Nanobody design against a Lachnospiraceae PTS sugar transporter subunit IIB

A phenylalanine on a helix marks this site on the PTS sugar transporter subunit IIB from Lachnospiraceae. Leucines, alanines and a methionine continue the greasy surface, and loops bearing aromatic and acidic residues lie alongside. The structures and binding effects described here may be plausible, but all are computed and none is measured.

Target sequence: MIRLLRVDDSFLYGKKALLWINATRAKVIVLIDNGLRFDYFAQSLLTMACPPQAELVFLDVEEARAAAGQYRNSREPVLMVAGSFSQLLGLSPSLEGVVRVNVGSVRESSSDELQALKKLREQDMEFEICDLPEDVPVRLE

Starting nanobody: EVQLVESGGGLVQTGDSLRLSCAASGSISSILAAAWFRQAPGKQRELVARVDRDGDTDYADFAKVRFTISRDTAKQTVYLQMSSLRPEDTAVYYCAVFSFRHSYWGQGTQVTVSS

Modelled complex:
Amino acid sequence: MIRLLRVDDSFLYGKKALLWINATRAKVIVLIDNGLRFDYFAQSLLTMACPPQAELVFLDVEEARAAAGQYRNSREPVLMVAGSFSQLLGLSPSLEGVVRVNVGSVRESSSDELQALKKLREQDMEFEICDLPEDVPVRLE
Amino acid sequence: EVQLVESGGGLVQTGDSLRLSCAASGSISSILAAAWFRQAPGKQRELVARVDRDGDTDYADFAKVRFTISRDTAKQTVYLQMSSLRPEDTAVYYCAVFSFRHSYWGQGTQVTVSS
Repeated sequence: MIRLLRVDDSFLYGKKALLWINATRAKVIVLIDNGLRFDYFAQSLLTMACPPQAELVFLDVEEARAAAGQYRNSREPVLMVAGSFSQLLGLSPSLEGVVRVNVGSVRESSSDELQALKKLREQDMEFEICDLPEDVPVRLE
Repeated sequence: EVQLVESGGGLVQTGDSLRLSCAASGSISSILAAAWFRQAPGKQRELVARVDRDGDTDYADFAKVRFTISRDTAKQTVYLQMSSLRPEDTAVYYCAVFSFRHSYWGQGTQVTVSS
């Protein structure tokens, strides 16, 4: 079951991973980004910083679309994290029934990213800024 | 765009110390983690040390005692202090950074340790 769908360009690097794992009881964190999928330096950093109770899976958008039903139907809780709104948009056809999106760190404000966010909102996705689990969510506008 | 330039390499003798520097053209405070790698002739590139923006470090076994990674946020620079150098430390040393979705690599600096 997908317990959280998040956009975060840090991919939960560092202490945030433990906080979100504890809040969701996640056993699997799926990191979705076409660049990260082949960035073995970044993957090594993320793997070593990740708390041992959860396993990292690195997928590009196409792989994530193909696997989305598997994670949605998983008995274990899954966190899905896309590196950008464009990455999430490419995945969204496979996210049947998931309407809430958590937003963490997003540095990029290019026209492509803003257009991707607009298209996602036209699909009735709701976005809330919530960096840490204890934060008060703030609607993204 | 972040651009990385390594410096401080050169020819030294066994037992010498050397400090490598890596200067980033963008703000280093936006870097989630930085690392030094090395590649000796005929060998694969290997991690030497890494440091994240919280100051946490990790070292390869061969580097634990003899090498120290650090960063100077004011100068936007990452350092590798190398002590008690040995001929087997001879390699091209590369700086790498992870900065929000993206990784960047420097062009490398040669370190040669003679007997």

Numbering runs sequentially along each chain, not by an antibody scheme. At the start, the binder's A35, F37, A96 and W105 surround target F41. In the binder's CDR3, F98 rests against target F11, A42 and L45, while R101 forms salt bridges with target D33 and E108 and a backbone hydrogen bond with D9. Each trial makes replacements in the binder and is compared with the baseline, the best design so far.

In trial 1, R50Y + R101F seems to diminish predicted affinity greatly. Binder R50 in CDR2 had lain against target L45 and M48, and R101 had paired with two acids. The variant has no reliable pose. Phenylalanine cannot form salt bridges, a plausible cause, though neither replacement is tested alone.

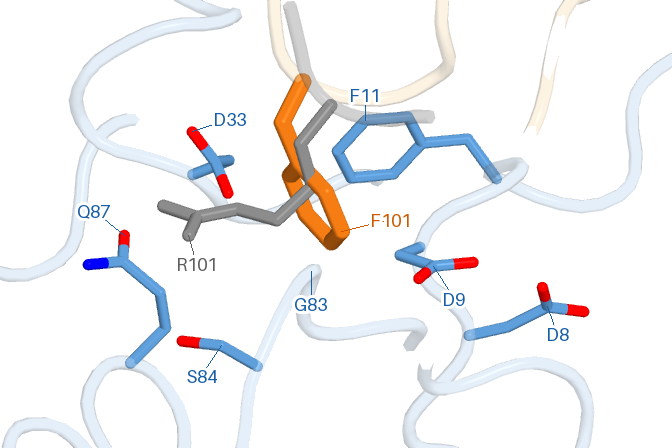
R101F laid onto the earlier pose near target D9, F11 and D33, with the old side chain gray, the new one orange and target residues blue. Here and below, any dashes link polar atoms that lie close in one sampled model; the text follows the consensus of the predictions, so the two can differ.

For F100Y + R101F in trial 2, the computed verdict is strongly detrimental. Binder F100 had contacted target D9, S10 and R107; now the complex cannot be placed with confidence. Losing R101's charge is common to both trials, which casts suspicion on it.

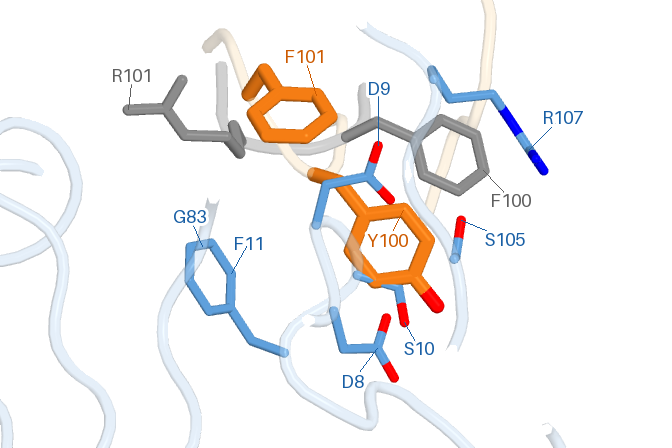
R101F and F100Y laid onto the earlier pose near target D9, S10, F11 and R107.

From what the model says, D54Q + R101H in trial 3 likely weakens binding severely. Binder D54 in CDR2 only grazed target K15. Histidine is shorter than arginine and mostly neutral, so it is probably a poor partner for target D33 and E108. No dependable pose emerges.

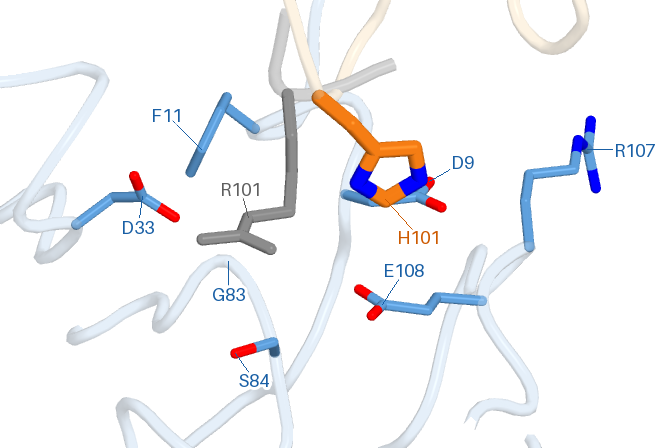
R101H laid onto the earlier pose near target D9, D33 and E108.

Relative to the baseline, F98L + F100Q in trial 4 is predicted to bind far worse. Two CDR3 rings go at once, one from beside target F11, A42 and L45, the other from D9, S10 and R107. The pose becomes uncertain, perhaps because the loop needs their broad surfaces.

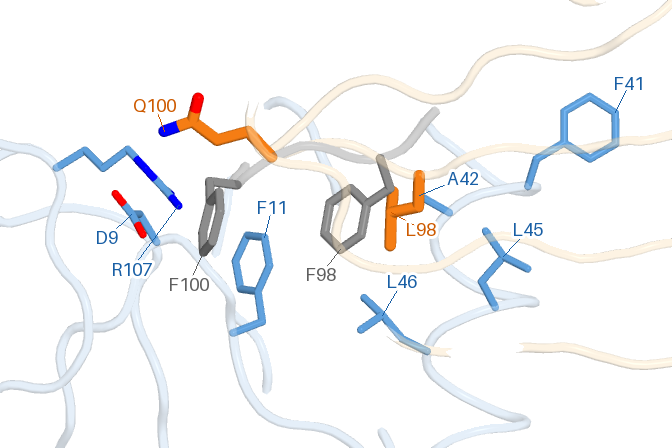
F98L and F100Q near target D9, F11, A42, L45 and R107.

In trial 5, F98Y + F100N appears to cut modelled affinity sharply. Binder Y98 keeps target A42 and L45 but loses F11, and N100 makes no lasting contact. Binder R101, though unchanged, loses its backbone bond to target D9 and its salt bridge to E108, suggesting that its neighbours help position it.

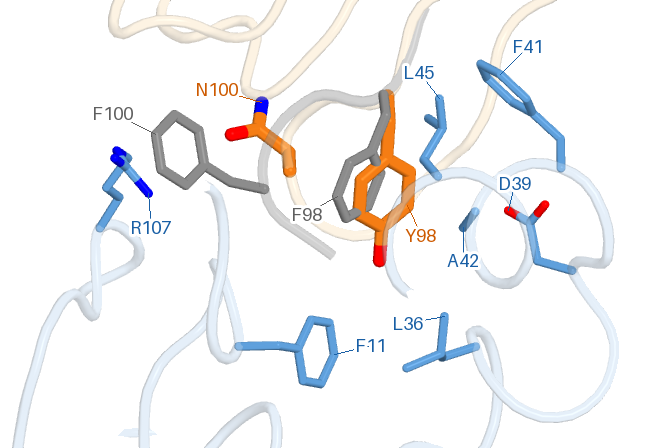
F98Y and F100N near target F11, A42, L45 and R107.

Trial 6 makes D58N + S103L, and the predicted verdict is beneficial. In CDR3, S103's hydrogen bond to target D39 gives way to leucine packing against F41 and A42, a natural match for that nonpolar surface. Binder N58 settles against target M48, which D58 had only brushed. Binder R45, L47 and R50 gain contacts with target F41, M48 and A49 respectively, while A35 and A96 leave F41 and A33 leaves L45. The credit cannot be divided, and both replacements enter the baseline.

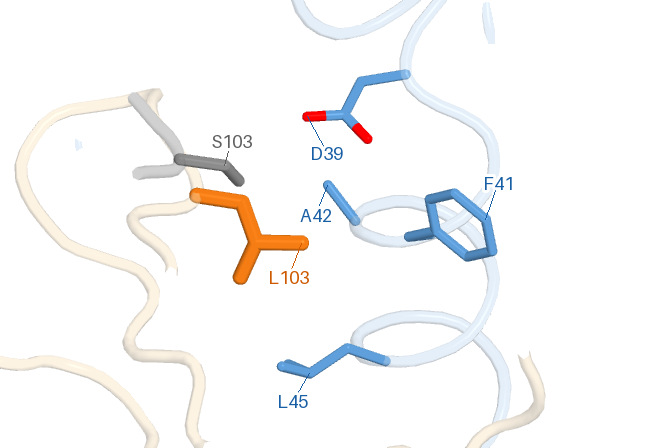
S103L beside target D39, F41, A42 and L45.

According to the model, R53K + F98L in trial 7 likely reduces binding greatly. Lysine keeps the positive charge that binder R53 held near target R107, so any repulsion should persist. Leucine may underfill the space F98 occupied among target F11, A42, L45 and L46, but no trustworthy pose is available to confirm it.

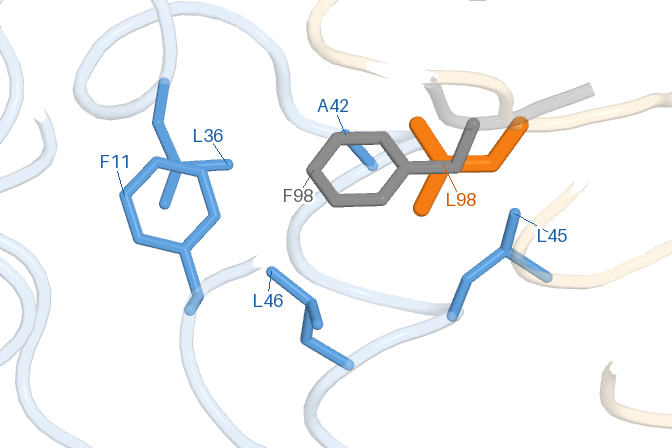
F98L among target F11, A42, L45 and L46.

Against the baseline, R50T + L103G in trial 8 is expected to bind much worse. The short threonine keeps target L45 but no longer reaches M48 or A49. Binder G103 makes a backbone hydrogen bond to target D39 but has no side chain to cover F41 and A42. Other contacts rearrange, with binder F98 losing target L46. Reduced nonpolar coverage is a reasonable explanation.

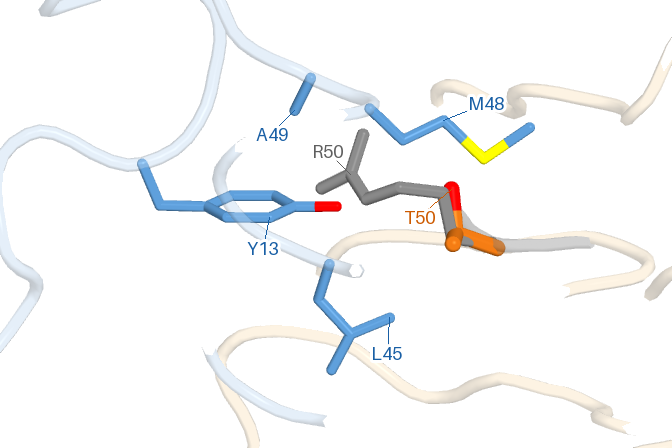
R50T beside target L45, M48 and A49.

In trial 9, R101P + L103A seems to lower predicted affinity steeply, leaving no credible pose. Proline has neither the charge that paired with target D33 nor a backbone NH, which the bond to D9 may need. Alanine offers target F41 and A42 much less surface than leucine.

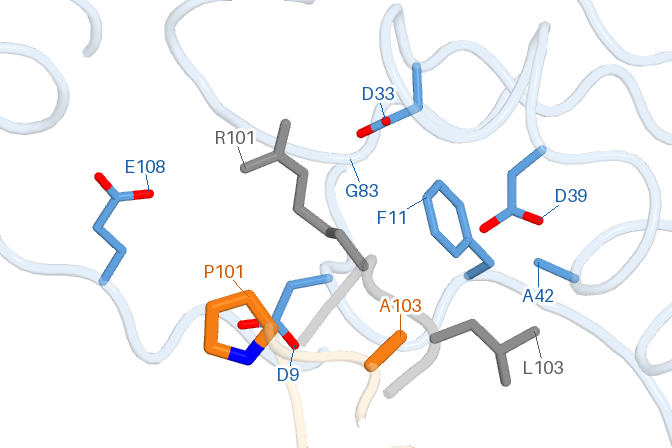
R101P and L103A laid onto the earlier pose near target D9, F11, D33 and A42.

For R50Y + R101A in trial 10, the computed verdict is detrimental. Binder Y50 keeps arginine's contacts with target L45, M48 and A49. Binder A101 retains the backbone bond to target D9 and touches F11, but loses G83 and the D33 salt bridge, while F98 loses A42. The pose therefore survives without R101, and its missing side chain is the likelier source of the penalty.

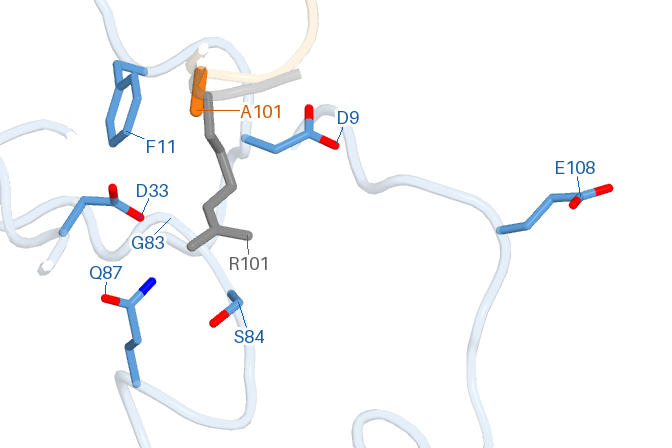
R101A near target D9, F11, D33 and G83.

The model indicates that L32P + L103I in trial 11 likely diminishes binding heavily. Binder L32 in CDR1 had touched target S10, and L103 had covered F41 and A42. Proline may distort the loop, and isoleucine's earlier branching may fit poorly, but without a settled pose neither can be singled out.

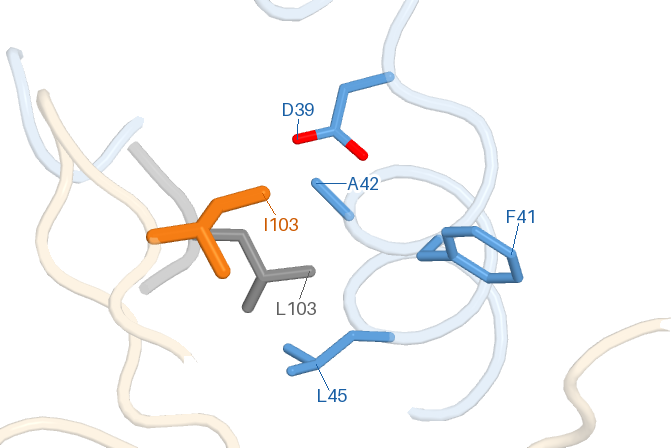
L103I laid onto the earlier pose near target F41 and A42.

Compared with the baseline, L32S + A33L in trial 12 is predicted to bind better. Binder S32 trades packing on target S10 for a hydrogen bond to Y13. Where A33 scarcely reached target Y13 and L45, the longer leucine lies against both and against A49, apparently filling a nonpolar gap. Binder A35 and L47 also gain target L45. The pair is carried forward.

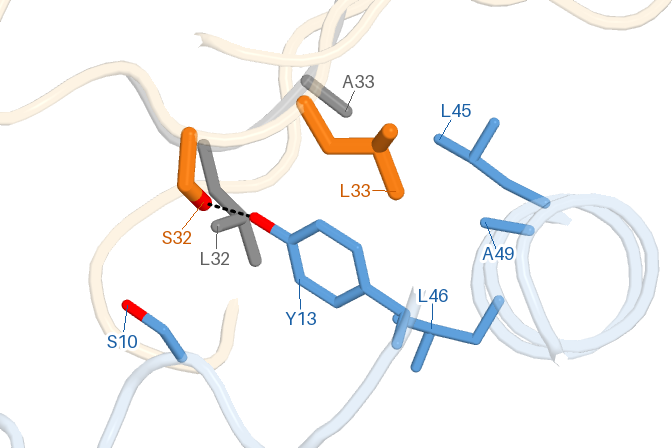
A33L and L32S near target S10, Y13, L45 and A49.

In trial 13, V97T + S99A seems to enhance modelled affinity. Neither CDR3 position touches the target steadily, before or after, although binder F98 between them gains target S10. A change in loop shape is possible, but the contacts do not really explain the result. Both replacements join the baseline.

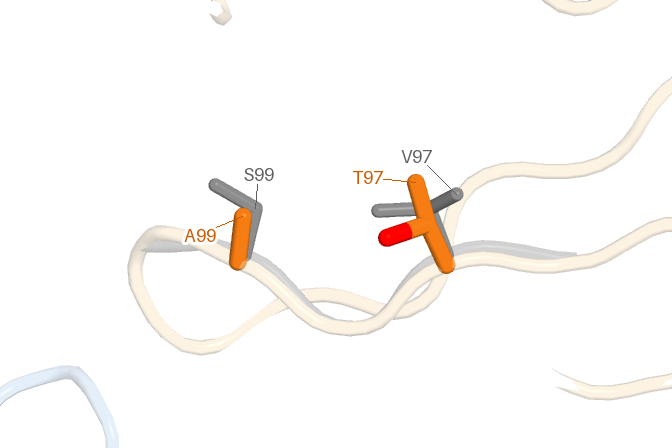
V97T and S99A, with no target residue close enough to draw.

Trial 14 makes L33M + N58Y, and the predicted verdict is strongly detrimental. The pose shifts: binder position 33 loses target Y13 and L45, and position 58 loses M48. Binder A35, R50 and F98 also shed contacts along that helix. The longer methionine or the bulkier tyrosine may not fit the original arrangement.

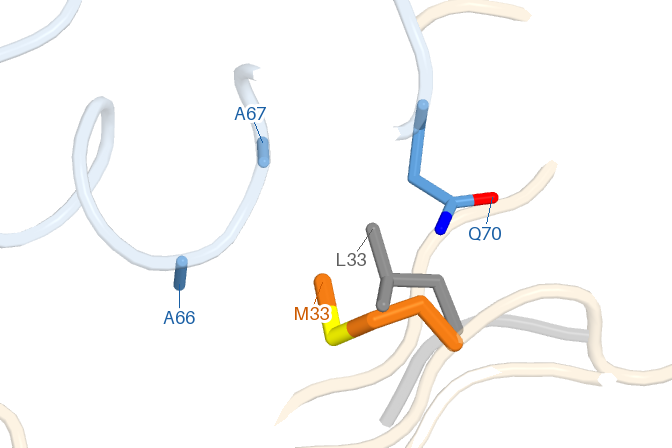
L33M, with the old binder laid onto the new pose, near target A66, A67 and Q70.

By the model's account, R50T + D54Q in trial 15 likely has little effect on binding, and the baseline stays. Binder T50 touches target L45 and M48 but loses A49, which L33 picks up. Binder Q54 gives up a marginal contact with target K15. Arginine thus looks dispensable at 50 here, hinting that L103G mattered more in trial 8, though that baseline lacked L33.

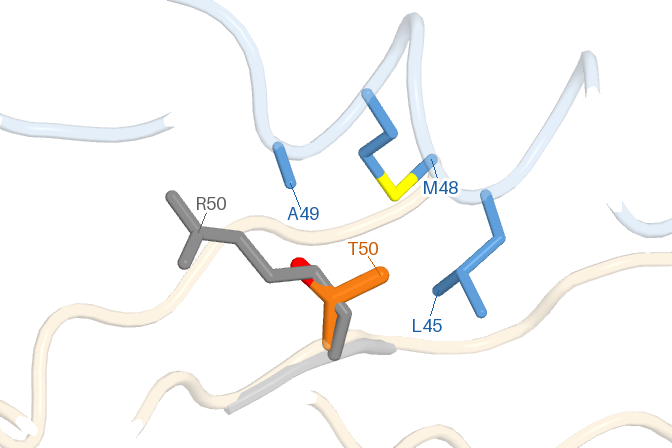
R50T beside target L45, M48 and A49.

Relative to the baseline, S32L + D56S in trial 16 is expected to bind far worse. By now binder S32 only skims target Y13, and leucine does the same. In CDR2, D56S removes a negative charge that faintly contacted target K15. Lost attraction might contribute, but such small contact changes do not explain so large a drop.

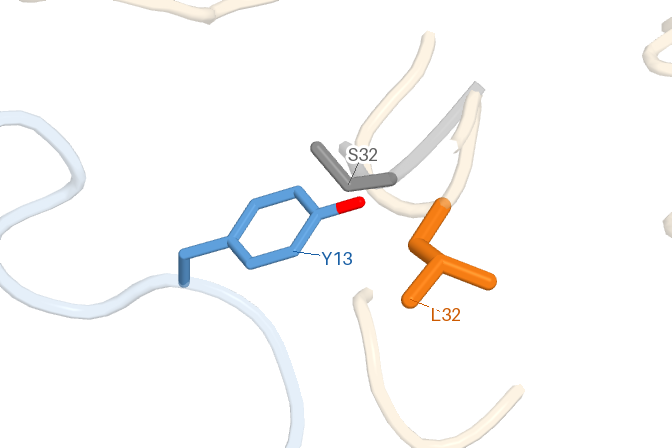
S32L beside target Y13.

In trial 17, S27G + F98L appears to diminish predicted affinity greatly. Binder position 27 in CDR1 has no steady target contact either way. Binder L98 keeps only target L46, losing S10, F11 and A42. This points to the missing ring, although glycine could also loosen CDR1.

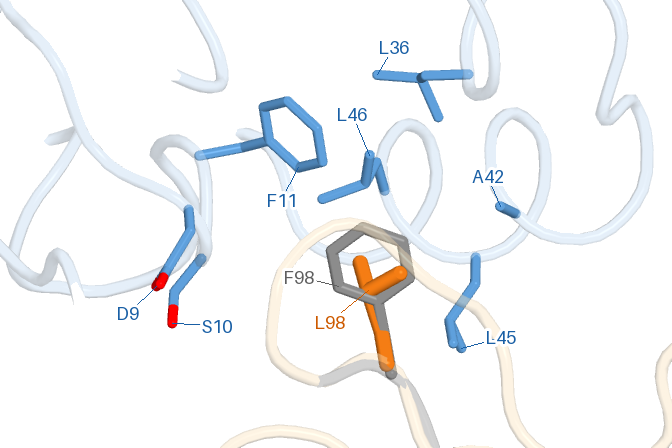
F98L among target S10, F11, A42 and L46.

The best design overall comes from trial 13 and carries L32S + A33L + D58N + V97T + S99A + S103L. It has a confidently modelled interface and is predicted to bind far better than the start.

Final nanobody: EVQLVESGGGLVQTGDSLRLSCAASGSISSISLAAWFRQAPGKQRELVARVDRDGDTNYADFAKVRFTISRDTAKQTVYLQMSSLRPEDTAVYYCATFAFRHLYWGQGTQVTVSS

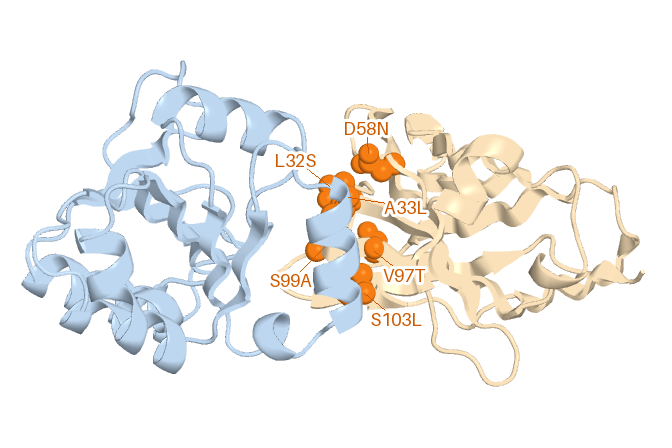
The final complex, with the target pale blue, the binder pale orange and side chains that differ from the start as orange spheres.

The predictions favor broad nonpolar coverage of the target's helix, with a charged anchor beside it. Binder L103 joins framework F37, R45 and W105 around target F41. Binder L33 spans target Y13 and L45, while L47, R50 and N58 meet M48. In CDR3, the favored arrangement keeps phenylalanine at 98 against target F11, A42 and L46, phenylalanine at 100 against R107, and arginine at 101 to pair with D33 while its backbone bonds to D9. Serine at 32, threonine at 97 and alanine at 99 accompany predicted gains, for less clear reasons.

Position 50 can tolerate threonine. The predictions disfavor removing the charge at 101, replacing the phenylalanines at 98 and 100, and shrinking or rebranching L103, as well as the pairs L33M + N58Y and S32L + D56S. Every trial changes two residues, so these preferences remain inferences, firmest at 98 and 101, where predicted losses recur with different partners.